# Substitutions at the interface between a nanobody and a DUF4926 domain-containing protein

The nanobody examined here covers a set of strands, and the loops adjoining them, on a DUF4926 domain-containing protein. This surface combines exposed aromatic and aliphatic side chains, several glutamates, a proline-containing loop and a stretch of backbone available for hydrogen bonding. All structures and effects on binding are computed rather than measured.

Target sequence: MTFKEFDSVKVKKDYPEYKLKKGSIGAIVECFQKPNEAYLVEFSDSSGEAICTEFFKPYELENVG

Starting nanobody sequence: QVQLQESGGGLVQPGGSLRLSCAASGFTYEIYAEYWVRQAPEKGLEWVSTIYVEDGSTYYKDSVKGRFTVSRDNAKNTLYLQMNSLKPEDAAQYYCATLVVEDDDLYEYRGQGTQVTVSS

Here is the predicted structure of the unmutated complex.
């Protein structure tokens, strides 16, 4: 698995439909393995309020470094 | 085509209970996992709980652990969320989502939602 539960990740592009900008930071809340890896990610703003929880493929995400 | 219908929402007093249902239909494919997310007024979508179909394992957001129980009736393809000890902060539109294995990949379908209102 590219990521693990509770990793901090960021999106690589804007997702206007989710109100996410490139670099928005979220946390992995679920890791799915079958048939291919995918992730459920909860994104929060700087105050800690949830922006969205959405389904992502690993190539759409990167670790916060 | 996969269709999801949530039901069981309503008005309840603090400390009360509700049981949400999510009926899934239109499948030609295997359901891998299902989850609940919720959205309070003027807030974003928040993950609540997940169940995996194969082994029945369940996971919960910390704020609902011990109060909410996710389950499935596999014969009916129906997902449930039993919500006990409801608090005002639990008031939200609740959506179910189904992860389906199609053509060697994982796809997500999401329902229209059911409203939970908690008021004194």
């Amino acid at each position: 698995m590219t990521f693990k539960e509770f990793d901090s990740v960021k999106v690589k592009k804007d997702y206007p439909e989710y109100k996410l900008k490139k670099g928005s930071i979220g946390a992995i809340v679920e890791c799915f393995q079958k048939p291919n890896e995918a992730y459920l990610v909860e994104f929060s703003d700087s105050s800690g309020e949830a922006i969205c929880t959405e389904f992502f493929k690993p190539y759409e995400l990167e670790n916060v470094g | 085509q996969v269709q999801l219908q949530e039901s069981g929402g309503g008005l309840v007093q603090p400390g009360g209970s509700l049981r949400l249902s999510c009926a899934a239909s239109g499948f030609t494919y295997e359901i891998y996992a299902e989850y609940w997310v919720r959205q309070a007024p003027e807030k974003g979508l928040e993950w609540v709980s997940t169940i995996y179909v194969e082994d029945g394992s369940t996971y919960y957001k910390d704020s609902v652990k011990g109060r909410f129980t996710v389950s499935r009736d596999n014969a009916k393809n129906t997902l449930y969320l039993q919500m006990n000890s409801l608090k005002p902060e639990d008031a939200a539109q609740y959506y179910c989502a189904t992860l389906v294995v199609e053509d060697d990949d994982l796809y997500e379908y999401r329902g229209q939602g059911t409203q939970v209102t908690v008021s004194s």

Numbering runs sequentially along each chain and follows no antibody scheme. In the starting design, which is the first lead, the binder's framework lies along target A50 and T53, CDR2 faces target E30, and CDR1 and CDR3 share target F32. CDR3 also reaches target P35, F55 and K57.

## D104→V

Binder D104, in CDR3, hydrogen-bonds through its backbone to target N36. The predicted effect of D104→V is neutral for binding, and aspartate stays. Valine makes the same bond, as is reasonable for an interaction that uses the main chain.

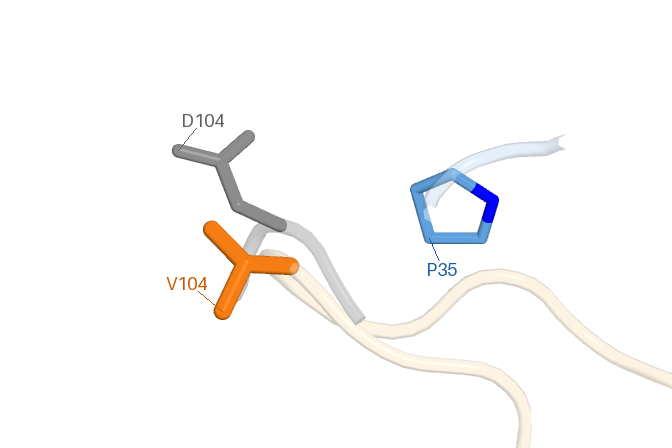
D104→V near target P35, with the old side chain in gray, the new one in orange and the target in blue. Here and below, any dashes link polar atoms that lie close in one sampled model; the text goes by what most predictions agree on, which may be fewer bonds.

## Y59→H

In CDR2, binder Y59 rests against target E30. Introduced into the binder, Y59→H improves the predicted affinity, and this candidate becomes the current lead. Histidine keeps the contact and adds a hydrogen bond to E30, while binder W47 loses its contact with that glutamate. The smaller ring probably places a donor within better reach of the carboxylate.

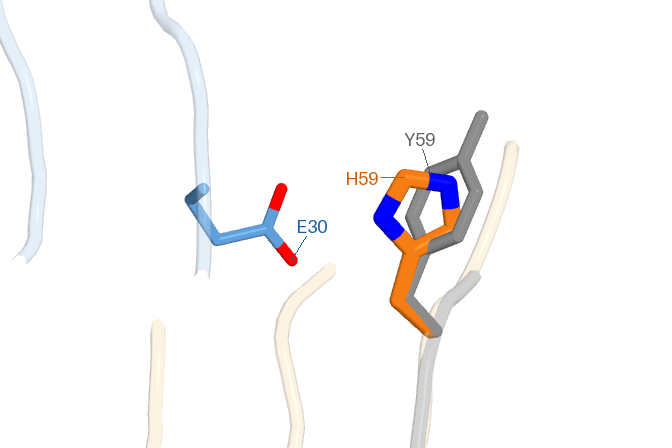
Y59→H beside target E30.

## V101→Y

Binder V101, in CDR3, sits against target P35. In the modelled complex, the V101→Y variant binds less favorably than the current lead and is set aside. Tyrosine touches target K34 as well as P35, so the contacts alone do not explain the loss.

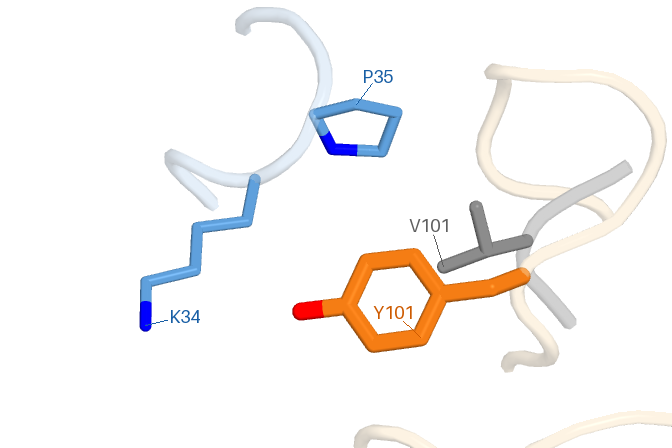
V101→Y beside target K34 and P35.

## D104→G

D104→G removes the side chain from the binder residue whose backbone bonds to target N36. Computed affinity turns out unchanged, and the current lead stands. The bond survives with glycine, suggesting that the aspartate side chain contributes little.

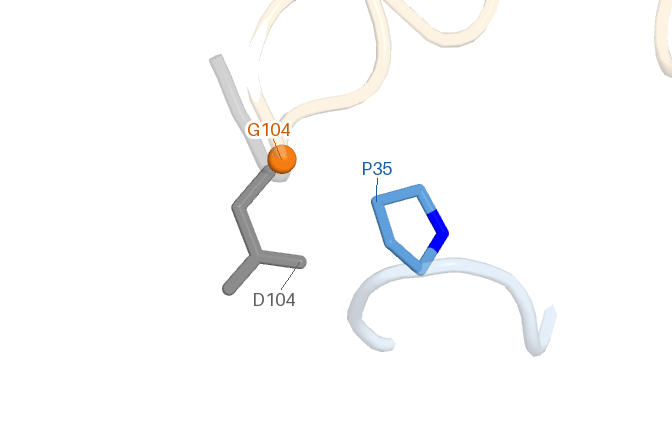
D104→G near target P35.

## Y52→I

Binder Y52, in CDR2, hydrogen-bonds to target E30 and the backbone of C31, and lies against E30 and F32. The substitution Y52→I is predicted to be neutral for binding and is not retained. Isoleucine keeps only the F32 contact, and binder Y32 loses its bond to the backbone of target Q33. The lost bonds may bring little net benefit, since polar groups must give up water to form them.

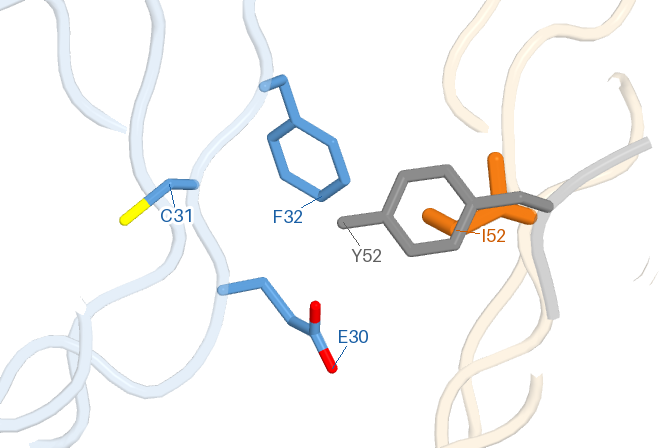
Y52→I beside target E30, C31 and F32.

## D104→T

D104→T places a small, branched polar residue where the binder's main chain meets target N36. The expected affinity is conserved, and the current lead is kept. Threonine again preserves the backbone bond, consistent with a position that is indifferent to the side chains tried.

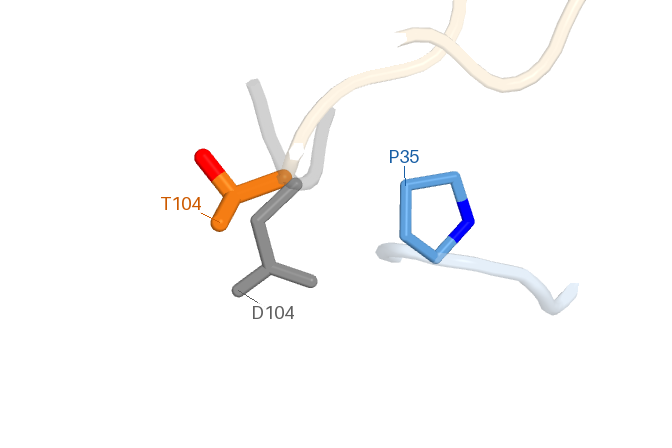
D104→T near target P35.

## Y52→R and V101→I

This candidate combines Y52→R, at the tyrosine contacting target E30, C31 and F32, with V101→I, at the valine touching target P35. In the modelled complex it binds more favorably than the current lead, and both substitutions are carried forward.

Arginine forms a salt bridge with E30 while preserving the C31 backbone bond and the F32 contact. Isoleucine reaches target K34 as well as P35. Elsewhere, binder Y32 gains a bond to the K34 backbone, and binder A33 meets F32. Charge pairing with E30 is a plausible source of the gain, although this candidate alone cannot separate the substitutions.

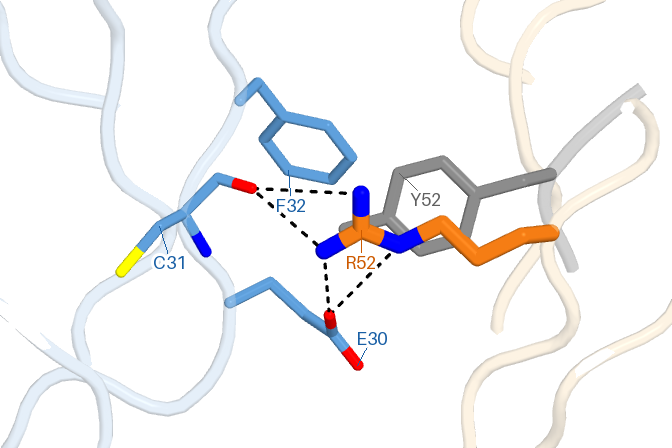
Y52→R beside target E30, C31 and F32.

## Y32→S

Binder Y32, in CDR1, lies against target F32 and K34 and bonds to the K34 backbone. Predicted affinity following Y32→S turns out higher, and serine joins the current lead. It only grazes F32. Binder W47 gains contact with target T53, while binder I101 and E108 lose contact with target K34 and F55, respectively. These changes do not readily explain the gain, though removing a bulky ring may let the binder settle better.

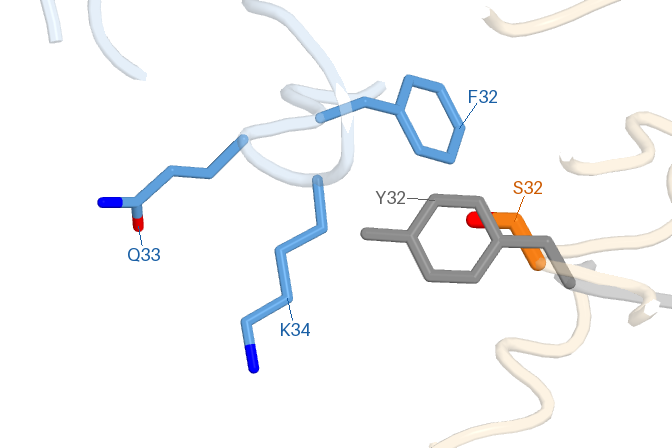
Y32→S beside target F32, Q33 and K34.

## I101→Y

Binder I101 now touches only target P35. The computed effect of I101→Y is unfavorable for binding, so isoleucine remains. Tyrosine keeps the P35 contact, leans on target K34 and bonds to its backbone. Having fared worse than both valine and isoleucine despite its added contacts, the ring may be awkward to accommodate beside this loop.

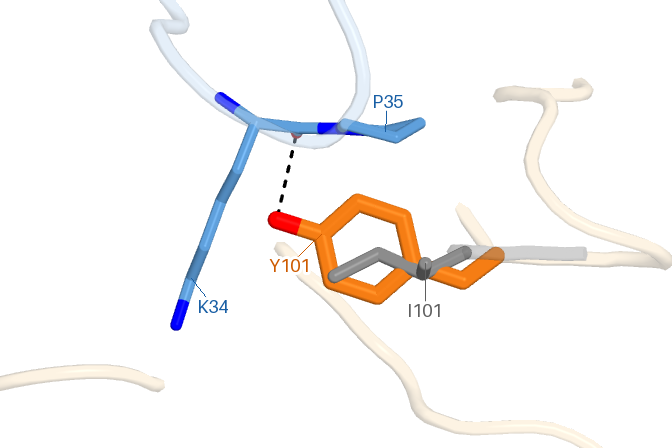
I101→Y beside target K34 and P35.

## A33→I

The methyl group of binder A33, in CDR1, meets target F32. Introducing A33→I compromises the predicted affinity, and the candidate is dropped. Isoleucine still touches F32, but binder R52 no longer does, which suggests that the larger side chain crowds its neighbor away from the ring.

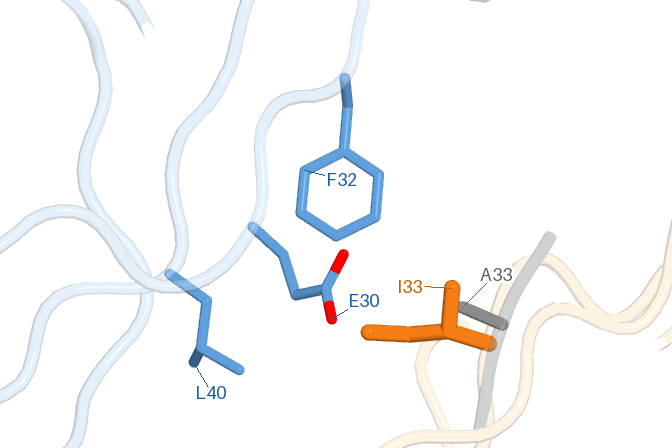
A33→I near target E30, F32 and L40.

## A33→L and L106→T

Here A33→L enlarges the binder residue beside target F32, and L106→T replaces a CDR3 leucine that spans target F32, P35 and F55. The modelled variant binds far less favorably than the current lead, and neither substitution is kept. Leucine at binder position 33 touches F32 while binder R52 loses that contact, and threonine retains only F55. Crowding and reduced hydrophobic coverage could both contribute, in unknown proportions.

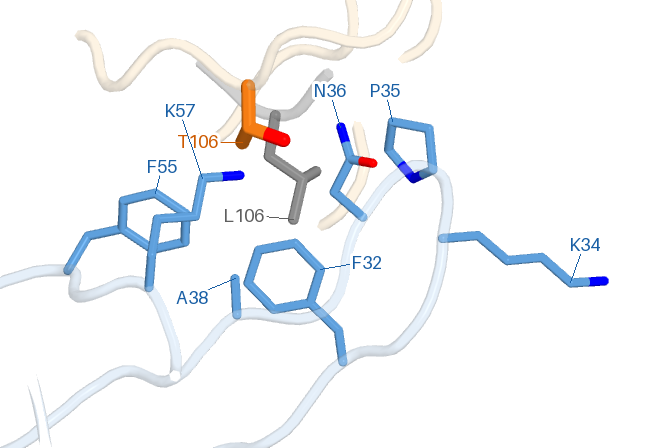
L106→T among target F32, K34, P35, N36, A38, F55 and K57.

## I101→V

I101→V restores the starting residue at the binder position facing target P35. Computed affinity is unchanged, and the current lead keeps isoleucine. Valine maintains the P35 contact, and binder E108 regains contact with target F55. Because these aliphatic residues appear interchangeable, the earlier paired gain probably came mainly from Y52→R.

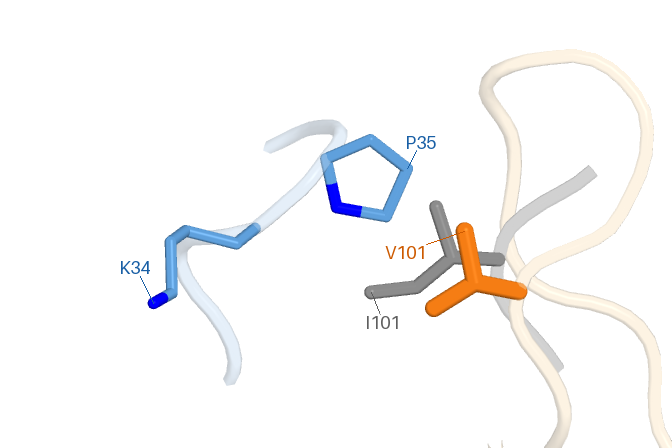
I101→V beside target K34 and P35.

## T50→D

Binder T50, in CDR2, touches target E30 and hydrogen-bonds to it. The predicted effect of T50→D is strongly unfavorable for binding, and threonine stays. Aspartate replaces the hydrogen bond with a negative charge close to the glutamate. Binder R52 now lies against E30 instead of target F32, and binder H59 loses its packing against E30. Repulsion between the carboxylates is the likely cause.

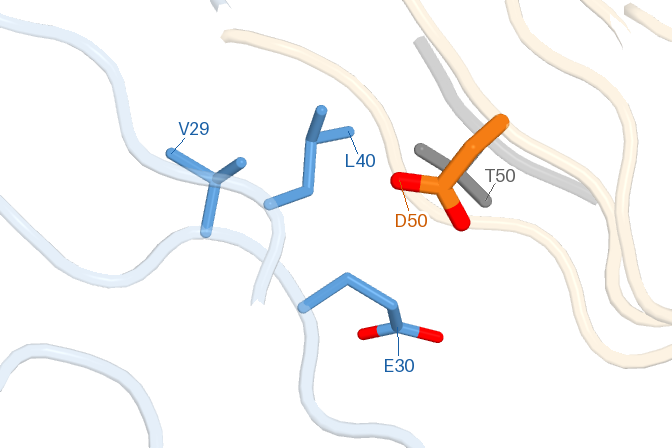
T50→D near target V29, E30 and L40.

## D105→E

Binder D105, in CDR3, forms a salt bridge with target K57. With D105→E introduced, the modelled affinity is conserved, and aspartate is retained. Glutamate loses the bridge and merely brushes target P35. Binder R110 also loses its bridge to target E54, while binder E108 no longer sits near that like charge. The K57 bridge thus seems dispensable, at least when the residue remains acidic.

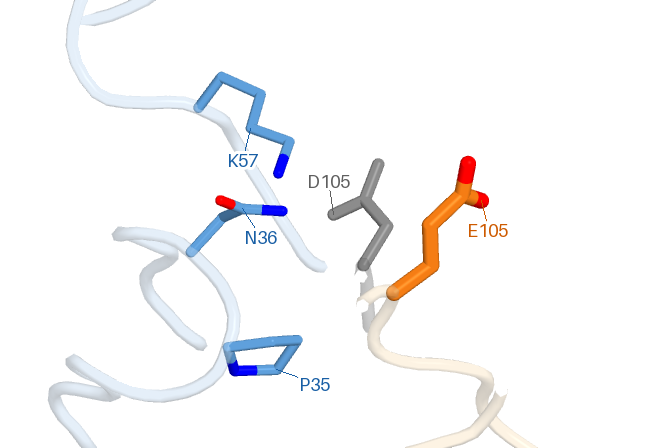
D105→E near target P35, N36 and K57.

## T50→Y

T50→Y exchanges the binder's small hydrogen-bond donor at target E30 for a much larger one. In the predicted complex, this variant binds far less favorably than the current lead and is discarded. Tyrosine touches target V29 and E30, bonding to the backbone of the former and to the latter, and binder W47 gains contact with target E42. However, binder H59 loses its bond to E30, and binder R52 and V37 part from target F32 and T53, respectively. The ring appears to make its contacts at its neighbors' expense.

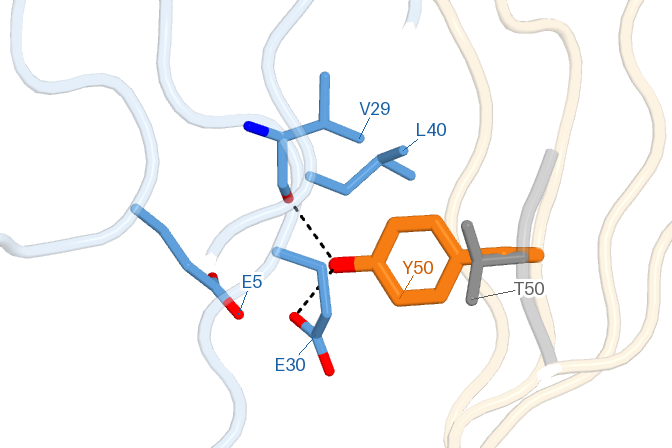
T50→Y near target E5, V29, E30 and L40.

## L106→Y

Binder L106 covers target F32, P35 and F55. Predicted affinity following L106→Y turns out higher, and the candidate becomes the current lead. Tyrosine keeps these contacts, extends to target K34, N36 and A38, and hydrogen-bonds to the backbones of K34 and N36. It probably suits the site because its ring fills the hydrophobic space while its hydroxyl reaches the loop's polar main chain.

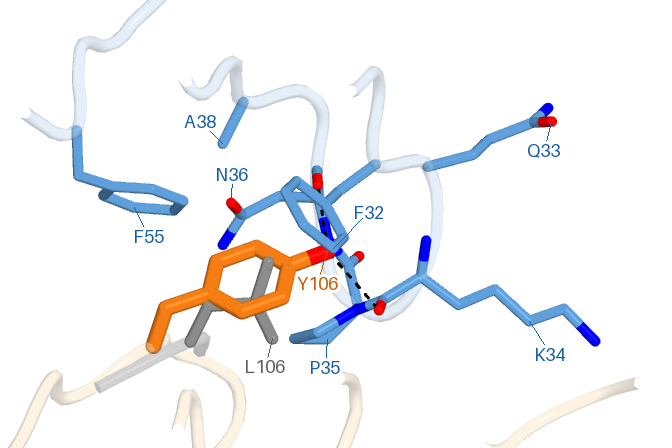
L106→Y among target F32, Q33, K34, P35, N36, A38 and F55.

## Y106→W

Binder Y106 links target F32 and F55 with the backbone of the adjoining loop. The computed effect of Y106→W is unfavorable for binding, and tyrosine stays. Tryptophan preserves most contacts, including a bond to the backbone of target N36, but loses the bond to target K34 and the packing against N36. The site seems to reward tyrosine's shape and hydroxyl placement over a larger aromatic surface.

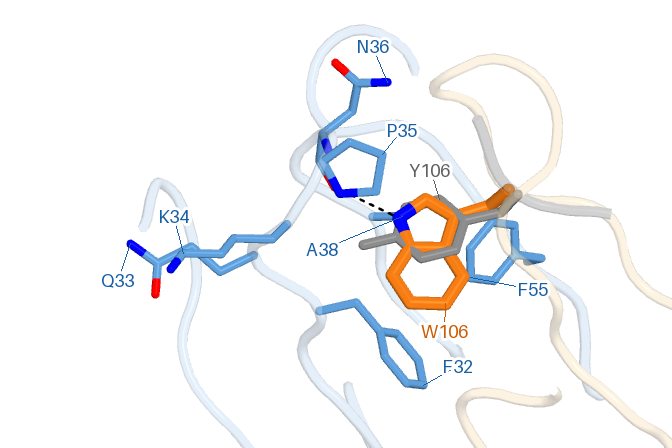
Y106→W among target F32, Q33, K34, P35, N36, A38 and F55.

## D105→Y

D105→Y puts a neutral aromatic residue in place of the binder aspartate paired with target K57. The expected affinity is severely compromised, and the current lead stands. Tyrosine forms no bridge and makes only glancing contact with target P35 and N36. Since glutamate lost the same bridge without penalty, the cause may be the missing negative charge near K57 or the ring's effect on CDR3.

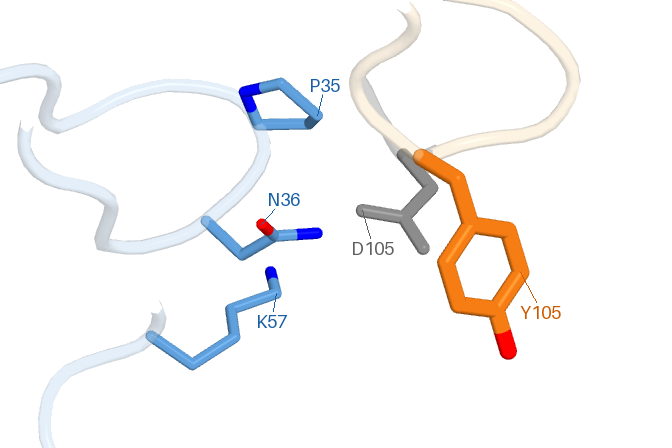
D105→Y near target P35, N36 and K57.

## R52→Y and D105→V

R52→Y and D105→V replace the binder residues that form salt bridges with target E30 and K57, respectively. The modelled variant binds far less favorably than the current lead, and neither substitution is adopted.

Tyrosine hydrogen-bonds to E30 and keeps the contacts with target C31 and F32, whereas valine scarcely reaches target P35 and N36. Binder D104 gains contact with P35, and binder Y106 loses its bond to the N36 backbone. Loss of complementary charge at either position would fit the earlier results, but their shares cannot be assigned.

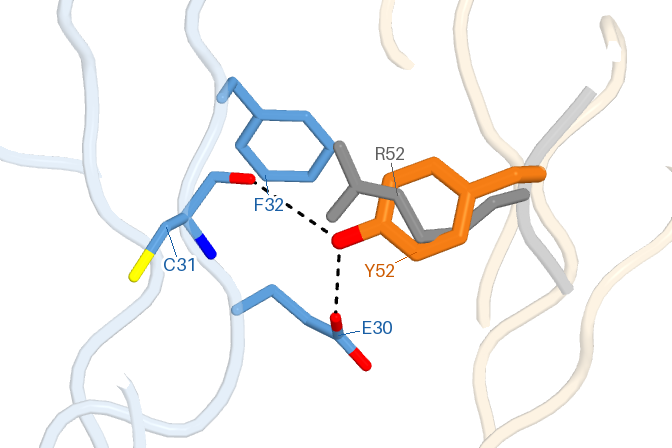
R52→Y beside target E30, C31 and F32.

## The design carrying Y32→S, Y52→R, Y59→H, V101→I and L106→Y

The best design overall is the lead established by L106→Y. It is predicted to bind far more favorably than the starting nanobody, and its interface is modelled with confidence.

Final sequence: QVQLQESGGGLVQPGGSLRLSCAASGFTYEISAEYWVRQAPEKGLEWVSTIRVEDGSTHYKDSVKGRFTVSRDNAKNTLYLQMNSLKPEDAAQYYCATLVIEDDDYYEYRGQGTQVTVSS

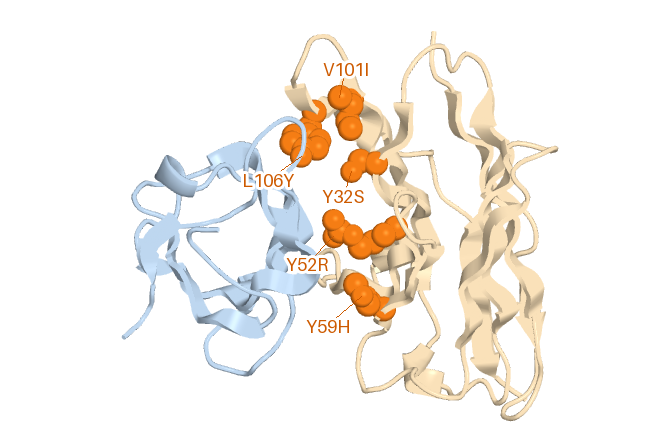
The final complex, with the target in pale blue, the binder in pale orange and the side chains that differ from the start as orange spheres.

## What the target asks of a binder

Around target E30, the predictions favor hydrogen-bond donors and positive charge: a compact threonine at binder position 50, arginine at 52 and histidine at 59. Over target F32, F55 and the loop around P35, they favor tyrosine at binder position 106, which combines hydrophobic contact with bonds to the backbone. Nearby binder residues do best at modest size, with serine at 32, alanine at 33 and valine or isoleucine at 101. An acidic residue is preferred at binder position 105, near target K57, whereas 104 acts through its backbone and tolerates every replacement tried.

The modelled interface also rests on backbone bonds from binder G44, L45 and W47 around target A50 and T53, on framework salt bridges, and on binder L99 against target F32 and F55, although these positions remain untested.

The predictions disfavor an acid or a large ring at binder position 50, added bulk at 33, tyrosine at 101, tryptophan in place of tyrosine at 106, and loss of the acid at 105. Additional contacts alone are a poor guide on this surface, particularly when they displace those made by neighboring residues.